A phenylalanine on one of the target's helices lies among the greasy side chains of this binding site, with a histidine-bearing loop close by. The target is methenyltetrahydrofolate cyclohydrolase from Halobacteroidaceae, and the binder is a nanobody. Nothing is measured in a lab: structures and outcomes alike are computed.

Target sequence: MIEEEKIGKFLDDFASDKHTPGGGSAAALSGALGAASTCMVASLTVGKDDYADVKEKMEELIADTTELKDDYLELVDKDMEVFNDFMEALKLPKETEEEKEKRAEALKEASIEATEVPFAMAKKSLEVLKQALIAAKKGNIQAVSDAGVGAIEAWAALEAAELNVNINLASMNNEEYVAKKRQEMKELKEEAKELKEEVLEITNEKIG

Starting nanobody: EVQLVESGGGLVQAGGSLRLSCVASGIKRLLLLMAWYRQPPGNERDWVATIYNHRTDYADSVKGRFTVSRDNAKNTLYLQMNSLEPEDTATYYCWDPIDDIWGQGTLVTVSS

In silico complex, binder last:
Amino acid sequence: MIEEEKIGKFLDDFASDKHTPGGGSAAALSGALGAASTCMVASLTVGKDDYADVKEKMEELIADTTELKDDYLELVDKDMEVFNDFMEALKLPKETEEEKEKRAEALKEASIEATEVPFAMAKKSLEVLKQALIAAKKGNIQAVSDAGVGAIEAWAALEAAELNVNINLASMNNEEYVAKKRQEMKELKEEAKELKEEVLEITNEKIG
Amino acid sequence: EVQLVESGGGLVQAGGSLRLSCVASGIKRLLLLMAWYRQPPGNERDWVATIYNHRTDYADSVKGRFTVSRDNAKNTLYLQMNSLEPEDTATYYCWDPIDDIWGQGTLVTVSS
């Protein structure tokens, strides 16, 4: 479980010649940092008298970004398990035509999962950006730089996740799925880019 | 259509090394998931190694002696076989699991 791993150990393994963790795990951790930074803004806002009028919104932001942070940590574990799913599919019986078909279906499902895991990271990154926008607009001005940090980390997570989506899409023979996922990724990224730019613009304006 | 062609097999003395190649042609997609299998004389095909992106796994009997790698620029999968034993004698096949394409195989004979 990644949430129980020491950061130093994870980084040593990532920097090594070990096959895991890899870039998908790094993308998810960047997203978790983005969610946590955004959550921190809300946490530094919710107890302040000057911000009493946004207390309920900040409490919602804390709950939502906490869930996003935990979702990213789960996605790290799922990304690290993708290879095991391929290996399990390869071990299925292959003697009858029915068995060969089940093995082919399992390989197809593993290939889709290998794409859907990083795609989920990109979707979560869009949600973090939405929360960072709320934090930048309504949060404690003394913490506004951390809303900007949250947006930067979420955007980095999205772009890293996109690379992992694209490498898996390039490996598929499933043209309909590939075309659909490429379009979904494009639309997701266009919306995320606008949100990221807006958060950074607000953040920089408030910093002065 | 994808076509896989193995090469590099031959006769080698025990303790020796060979490097097998699997060249893919007709590729319109990235070969991210590939595998090596071997078929000893009179036996079924046995799994040897799998590569997915940069992640690899090996059969216990070859672990530490064999290394799979890939050169995407050449569309080539490699199997470096070191410390060869007579029990490694087999026809070696590369396999594309996604399209279910096998190569024709290359014979490796390890003499004692």

Residues are numbered sequentially along each chain, not by an antibody scheme. Every replacement is in the binder, and each round modifies and is compared with the incumbent, the best design so far.

## Round 1

Problem: Can you tell me whether L30→K/L33→F/H54→R/R55→F improves or worsens binding?

Solution: It is predicted to worsen it greatly, leaving no reliable pose. In the incumbent, L30 lies against target I167, L33 against target F86, H54 hydrogen-bonds to target H19, and R55 forms a salt bridge with target D79. No single replacement can be blamed.

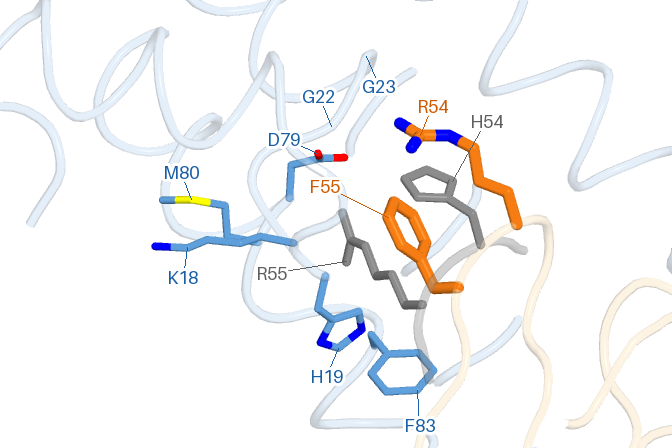
R55→F and H54→R near target H19, D79 and F83, with old side chains gray, new ones orange and target residues blue. Each close-up shows one of several predicted models, with close polar atoms joined by dashes; the text follows the consensus of the predictions, so the two can differ.

## Round 2

Problem: Does R55→Q/I98→E sacrifice binding strength?

Solution: No, predicted strength improves, and both replacements are kept. In CDR2, Q55 gives up the salt bridge but still touches target H19 and F83. In CDR3, E98 adds contact with target M172 and a hydrogen bond to the target's N173 backbone, which may outweigh that loss.

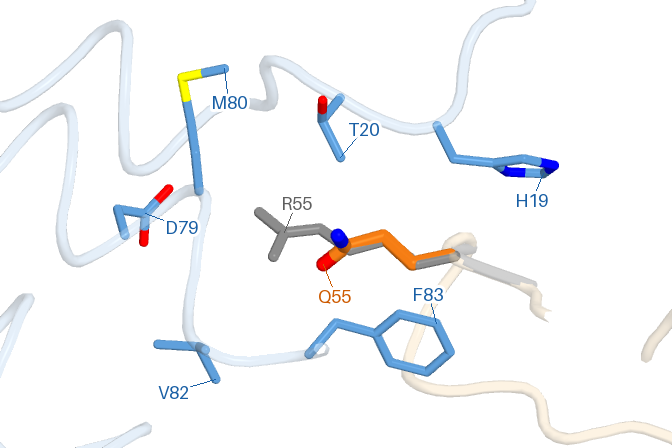
R55→Q near target H19, D79 and F83.

## Round 3

Problem: Would you expect L32→V/Y52→F to help this binder engage the target?

Solution: No, it is expected to hinder engagement severely. The shorter V32 loses target I167 and N168, keeping only S171. Lacking a hydroxyl, F52 loses the hydrogen bond to target N168, along with contact with V82. Either loss could matter.

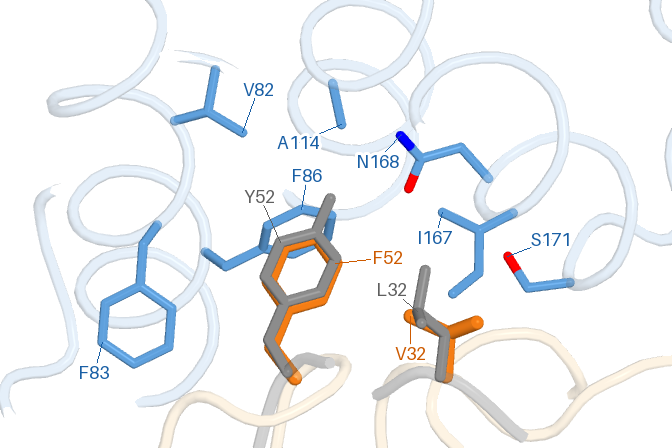
Y52→F and L32→V near target F86, I167 and N168.

## Round 4

Problem: Does Q55→F make this a weaker binder?

Solution: Yes, a weaker one in the prediction. The ring touches target H19 and F83, as glutamine does, and adds T20, so the contacts do not explain the decline.

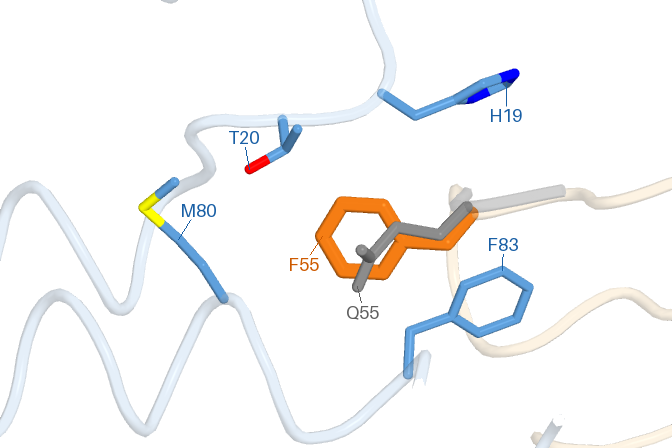
Q55→F near target H19, T20 and F83.

## Round 5

Problem: Does the W95→F variant gain or lose affinity?

Solution: It gains predicted affinity and becomes the incumbent. This CDR3 position still meets target L90 and R103, while binder A35 and Y37 now reach L90, Y37 through a hydrogen bond to its backbone. The smaller ring probably lets its neighbours settle closer.

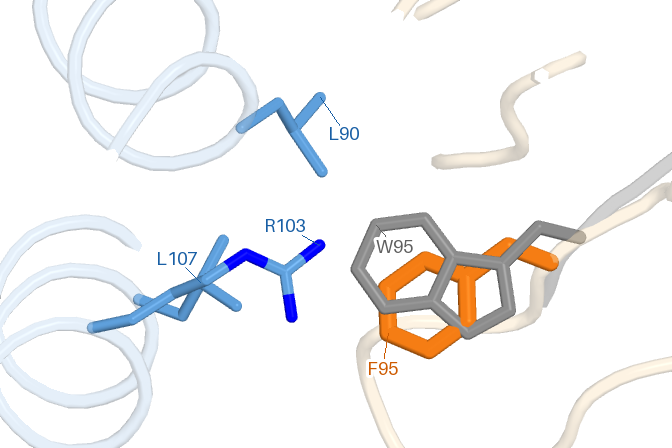
W95→F near target L90, R103 and L107.

## Round 6

Problem: Does L30→I/Q55→R/F95→W/E98→I improve or worsen binding?

Solution: It worsens predicted binding sharply. Three replacements restore starting residues, undoing the earlier gains: I98 loses target M172, and binder A35 and Y37 lose their new links to target L90. In addition, I30 no longer reaches target I167.

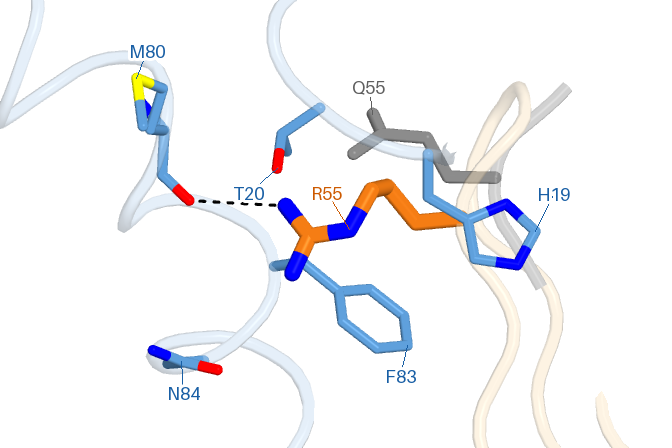
Q55→R near target H19, M80 and F83.

## Round 7

Problem: Does R29→Y/L32→S/A35→L/Q55→S sacrifice binding strength?

Solution: Yes, much predicted strength is lost, and no dependable pose emerges. In the incumbent, R29 and L32 hold target S171, A35 touches target L90, and Q55 meets target H19. Serine may be too small at 32, or leucine too bulky at 35, but neither is tested alone.

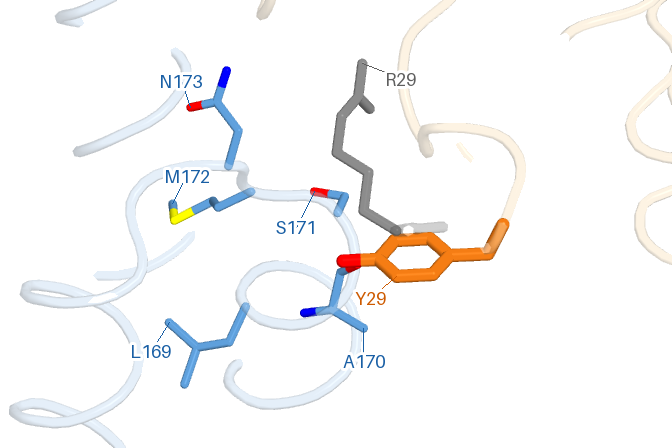
R29→Y, laid onto the incumbent's pose, near target S171, M172 and N173.

## Round 8

Problem: Would you expect R29→K/Q55→F to help engagement?

Solution: No, it should hinder modelled engagement badly. K29 keeps the hydrogen bond to the target's S171 backbone but trades packing against S171 and M172 for N173. F55, already unfavorable alone, lacks the hydrogen bond that Q55 makes to the target's H19 backbone in this incumbent.

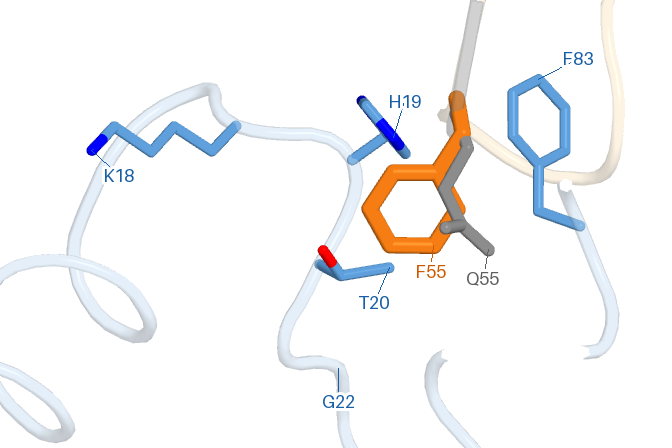
Q55→F near target H19, T20 and F83.

## Round 9

Problem: Might R29→F make this a weaker binder?

Solution: Yes, it is computed to be weaker. The ring only grazes target A170 and cannot donate arginine's hydrogen bond to target S171. Binder L30 also loses its backbone bond to target A170, suggesting that R29 helps anchor CDR1.

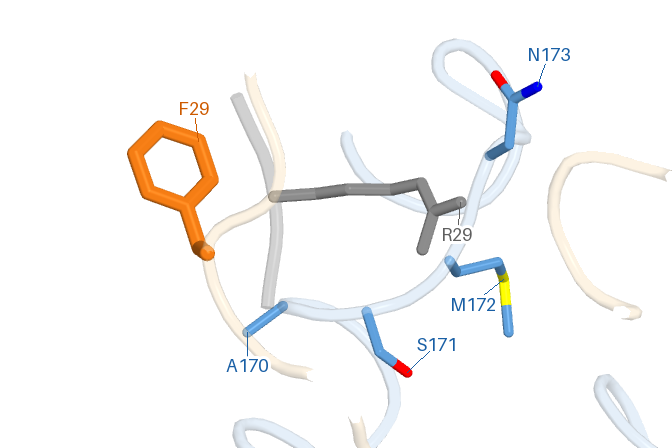
R29→F near target A170, S171 and M172.

## Round 10

Problem: Does the L32→F/Y52→S/D57→N/E98→D variant gain or lose affinity?

Solution: It loses a great deal of predicted affinity and has no trustworthy pose. Serine is probably too short to replace Y52 against target F83, F86 and N168, and phenylalanine may crowd L32's place beside target I167. The individual effects remain unknown.

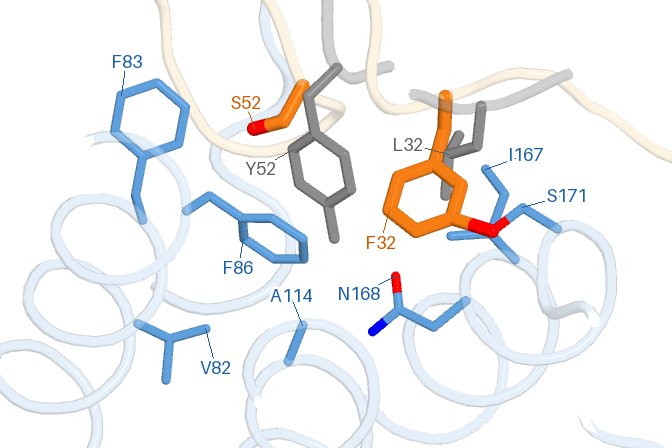
L32→F and Y52→S near target F86, I167 and N168.

## Round 11

Problem: Can you tell me whether D57→S improves or worsens binding?

Solution: Neither; the prediction looks neutral, so the incumbent stays. Both side chains rest against target F83 and M87, nonpolar partners that seem to have no use for the charge.

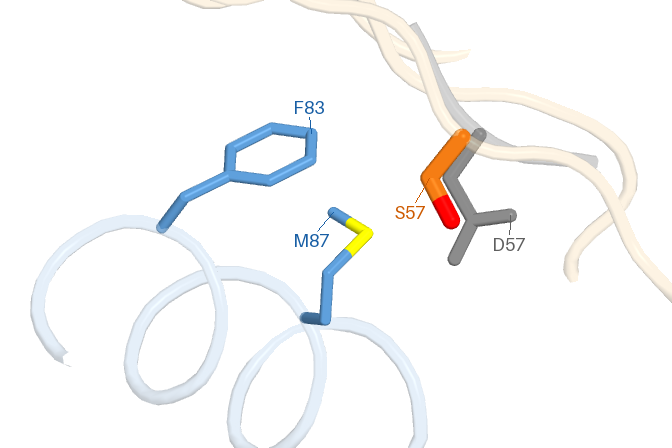
D57→S near target F83 and M87.

## Round 12

Problem: Does P97→T sacrifice binding strength?

Solution: Yes, predicted strength falls steeply. Proline sits against target L90 and L107, whereas threonine merely brushes L90. The rigid, nonpolar ring probably both fills this spot and shapes CDR3.

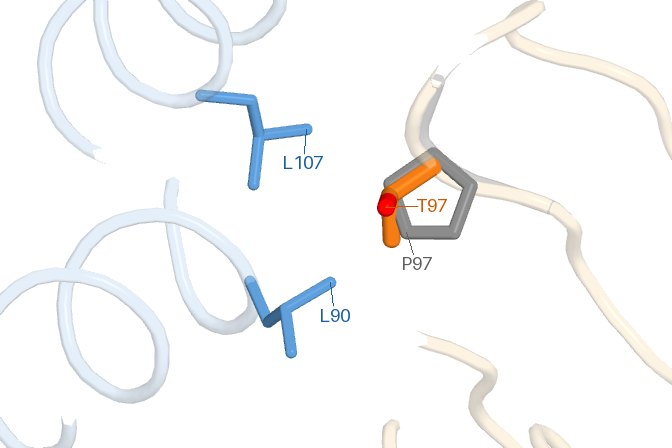
P97→T near target L90 and L107.

## Round 13

Problem: Would you expect L33→I/Y52→R/D57→S/D99→G to help engagement?

Solution: Yes, it is predicted to help, and all four replacements carry forward. I33 and S57 keep their predecessors' partners. R52 loses target V82 but preserves contact with F83 and F86 and the hydrogen bond to N168, while G99 gives up its bond to target N173. Elsewhere, binder T50 gains target F83, F95 gains L107, and E98 hydrogen-bonds to S111. The credit belongs to the set.

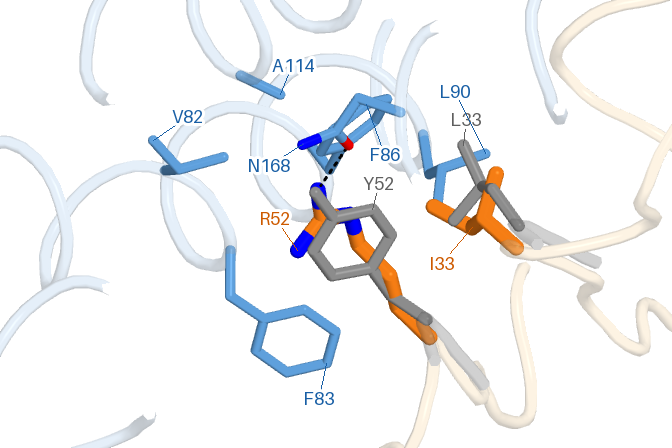
Y52→R and L33→I near target F83, F86 and N168.

## Round 14

Problem: I was wondering, does L32→A/S57→I make this a weaker binder?

Solution: Yes, far weaker in the prediction, with no convincing pose. Alanine is probably too small to bridge target I167, N168 and S171 as leucine does. Isoleucine could also crowd target F83 and M87.

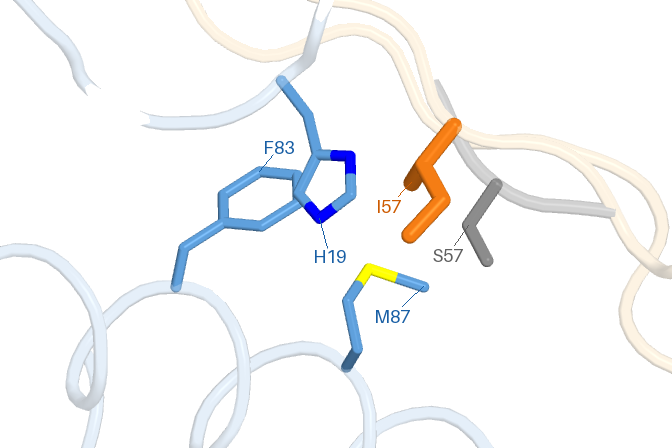
S57→I near target H19, F83 and M87.

## Round 15

Problem: Does the L30→R variant gain or lose affinity?

Solution: Neither; predicted affinity is about the same, and L30 stays. Arginine retains target I167, A170 and S171 and the backbone bond to A170. Its aliphatic stem apparently stands in for leucine.

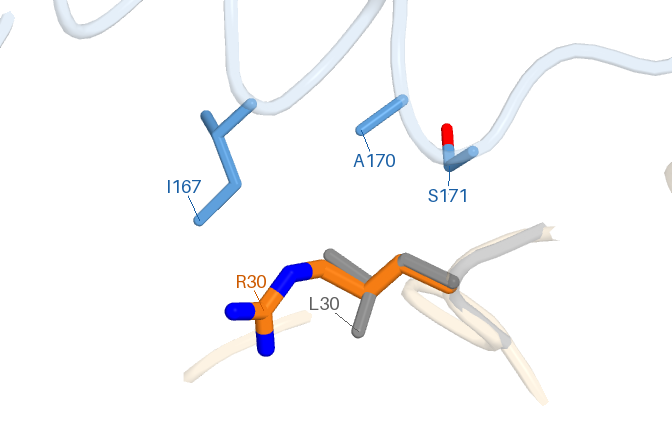
L30→R near target I167, A170 and S171.

## Round 16

Problem: Does L30→K/H54→Y/Q55→R/E98→I improve or worsen binding?

Solution: It worsens modelled binding considerably. K30 loses target I167, R55 loses target F83, and Y54, like histidine, hardly touches the target. I98 shifts to target F86, abandoning glutamate's hydrogen bonds to S111 and N173. The damage may be shared.

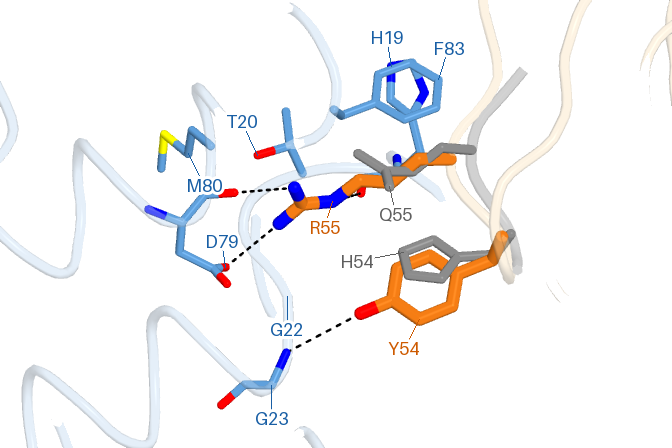
Q55→R and H54→Y near target H19, G22 and F83.

## Round 17

Problem: Does N53→R/T56→K sacrifice binding strength?

Solution: No, predicted strength is roughly preserved, and the incumbent stands. R53 reaches target I167 where asparagine has no steady contact, while K56, like threonine, only skims target F83. Both CDR2 positions seem peripheral.

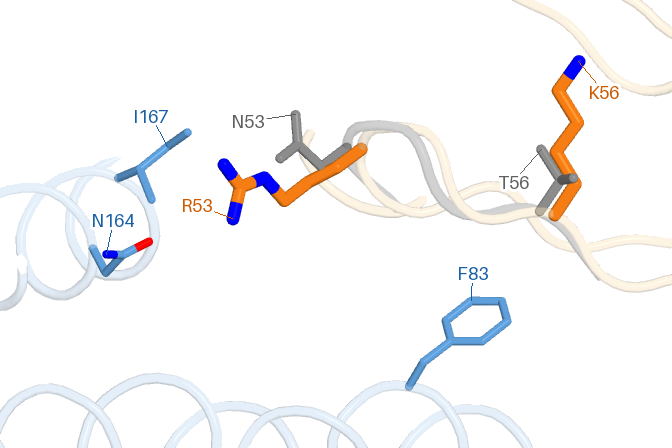
T56→K and N53→R near target F83, N164 and I167.

## What the target wants

The best design comes from round 13. It carries L33→I/Y52→R/R55→Q/D57→S/W95→F/I98→E/D99→G and is predicted to bind far better than the start, with a confidently modelled interface.

Final nanobody: EVQLVESGGGLVQAGGSLRLSCVASGIKRLLLIMAWYRQPPGNERDWVATIRNHQTSYADSVKGRFTVSRDNAKNTLYLQMNSLEPEDTATYYCFDPEGDIWGQGTLVTVSS

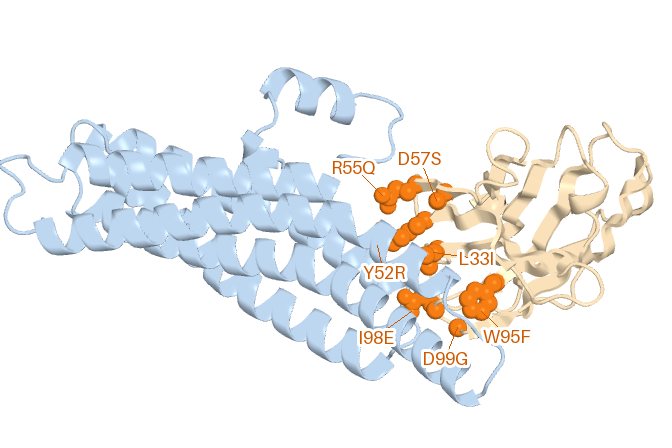
The final complex, with the target pale blue, the binder pale orange and side chains that differ from the start as orange spheres.

The predictions favor close nonpolar packing on target F83, F86, M87, L90 and L107, supplied by binder I33, W47, T50, F95 and P97. Position 95 does better with phenylalanine than tryptophan, and 97 with proline than threonine. Position 52 appears to suit a long side chain that covers target F83 and F86 while hydrogen-bonding to N168, as arginine and tyrosine do.

Along target I167 to N173, the predictions favor binder R29 as a hydrogen-bond donor, leucine or arginine at 30, leucine at 32, and glutamate at 98 to reach target S111 and N173. Glutamine suits binder position 55, aspartate or serine suits 57, and 53 and 56 look tolerant.

They argue against phenylalanine at binder positions 29 and 55, and against losing the ring at 97. Replacing L32 or removing position 52's hydrogen bond also looks risky, although those changes appear only in combinations.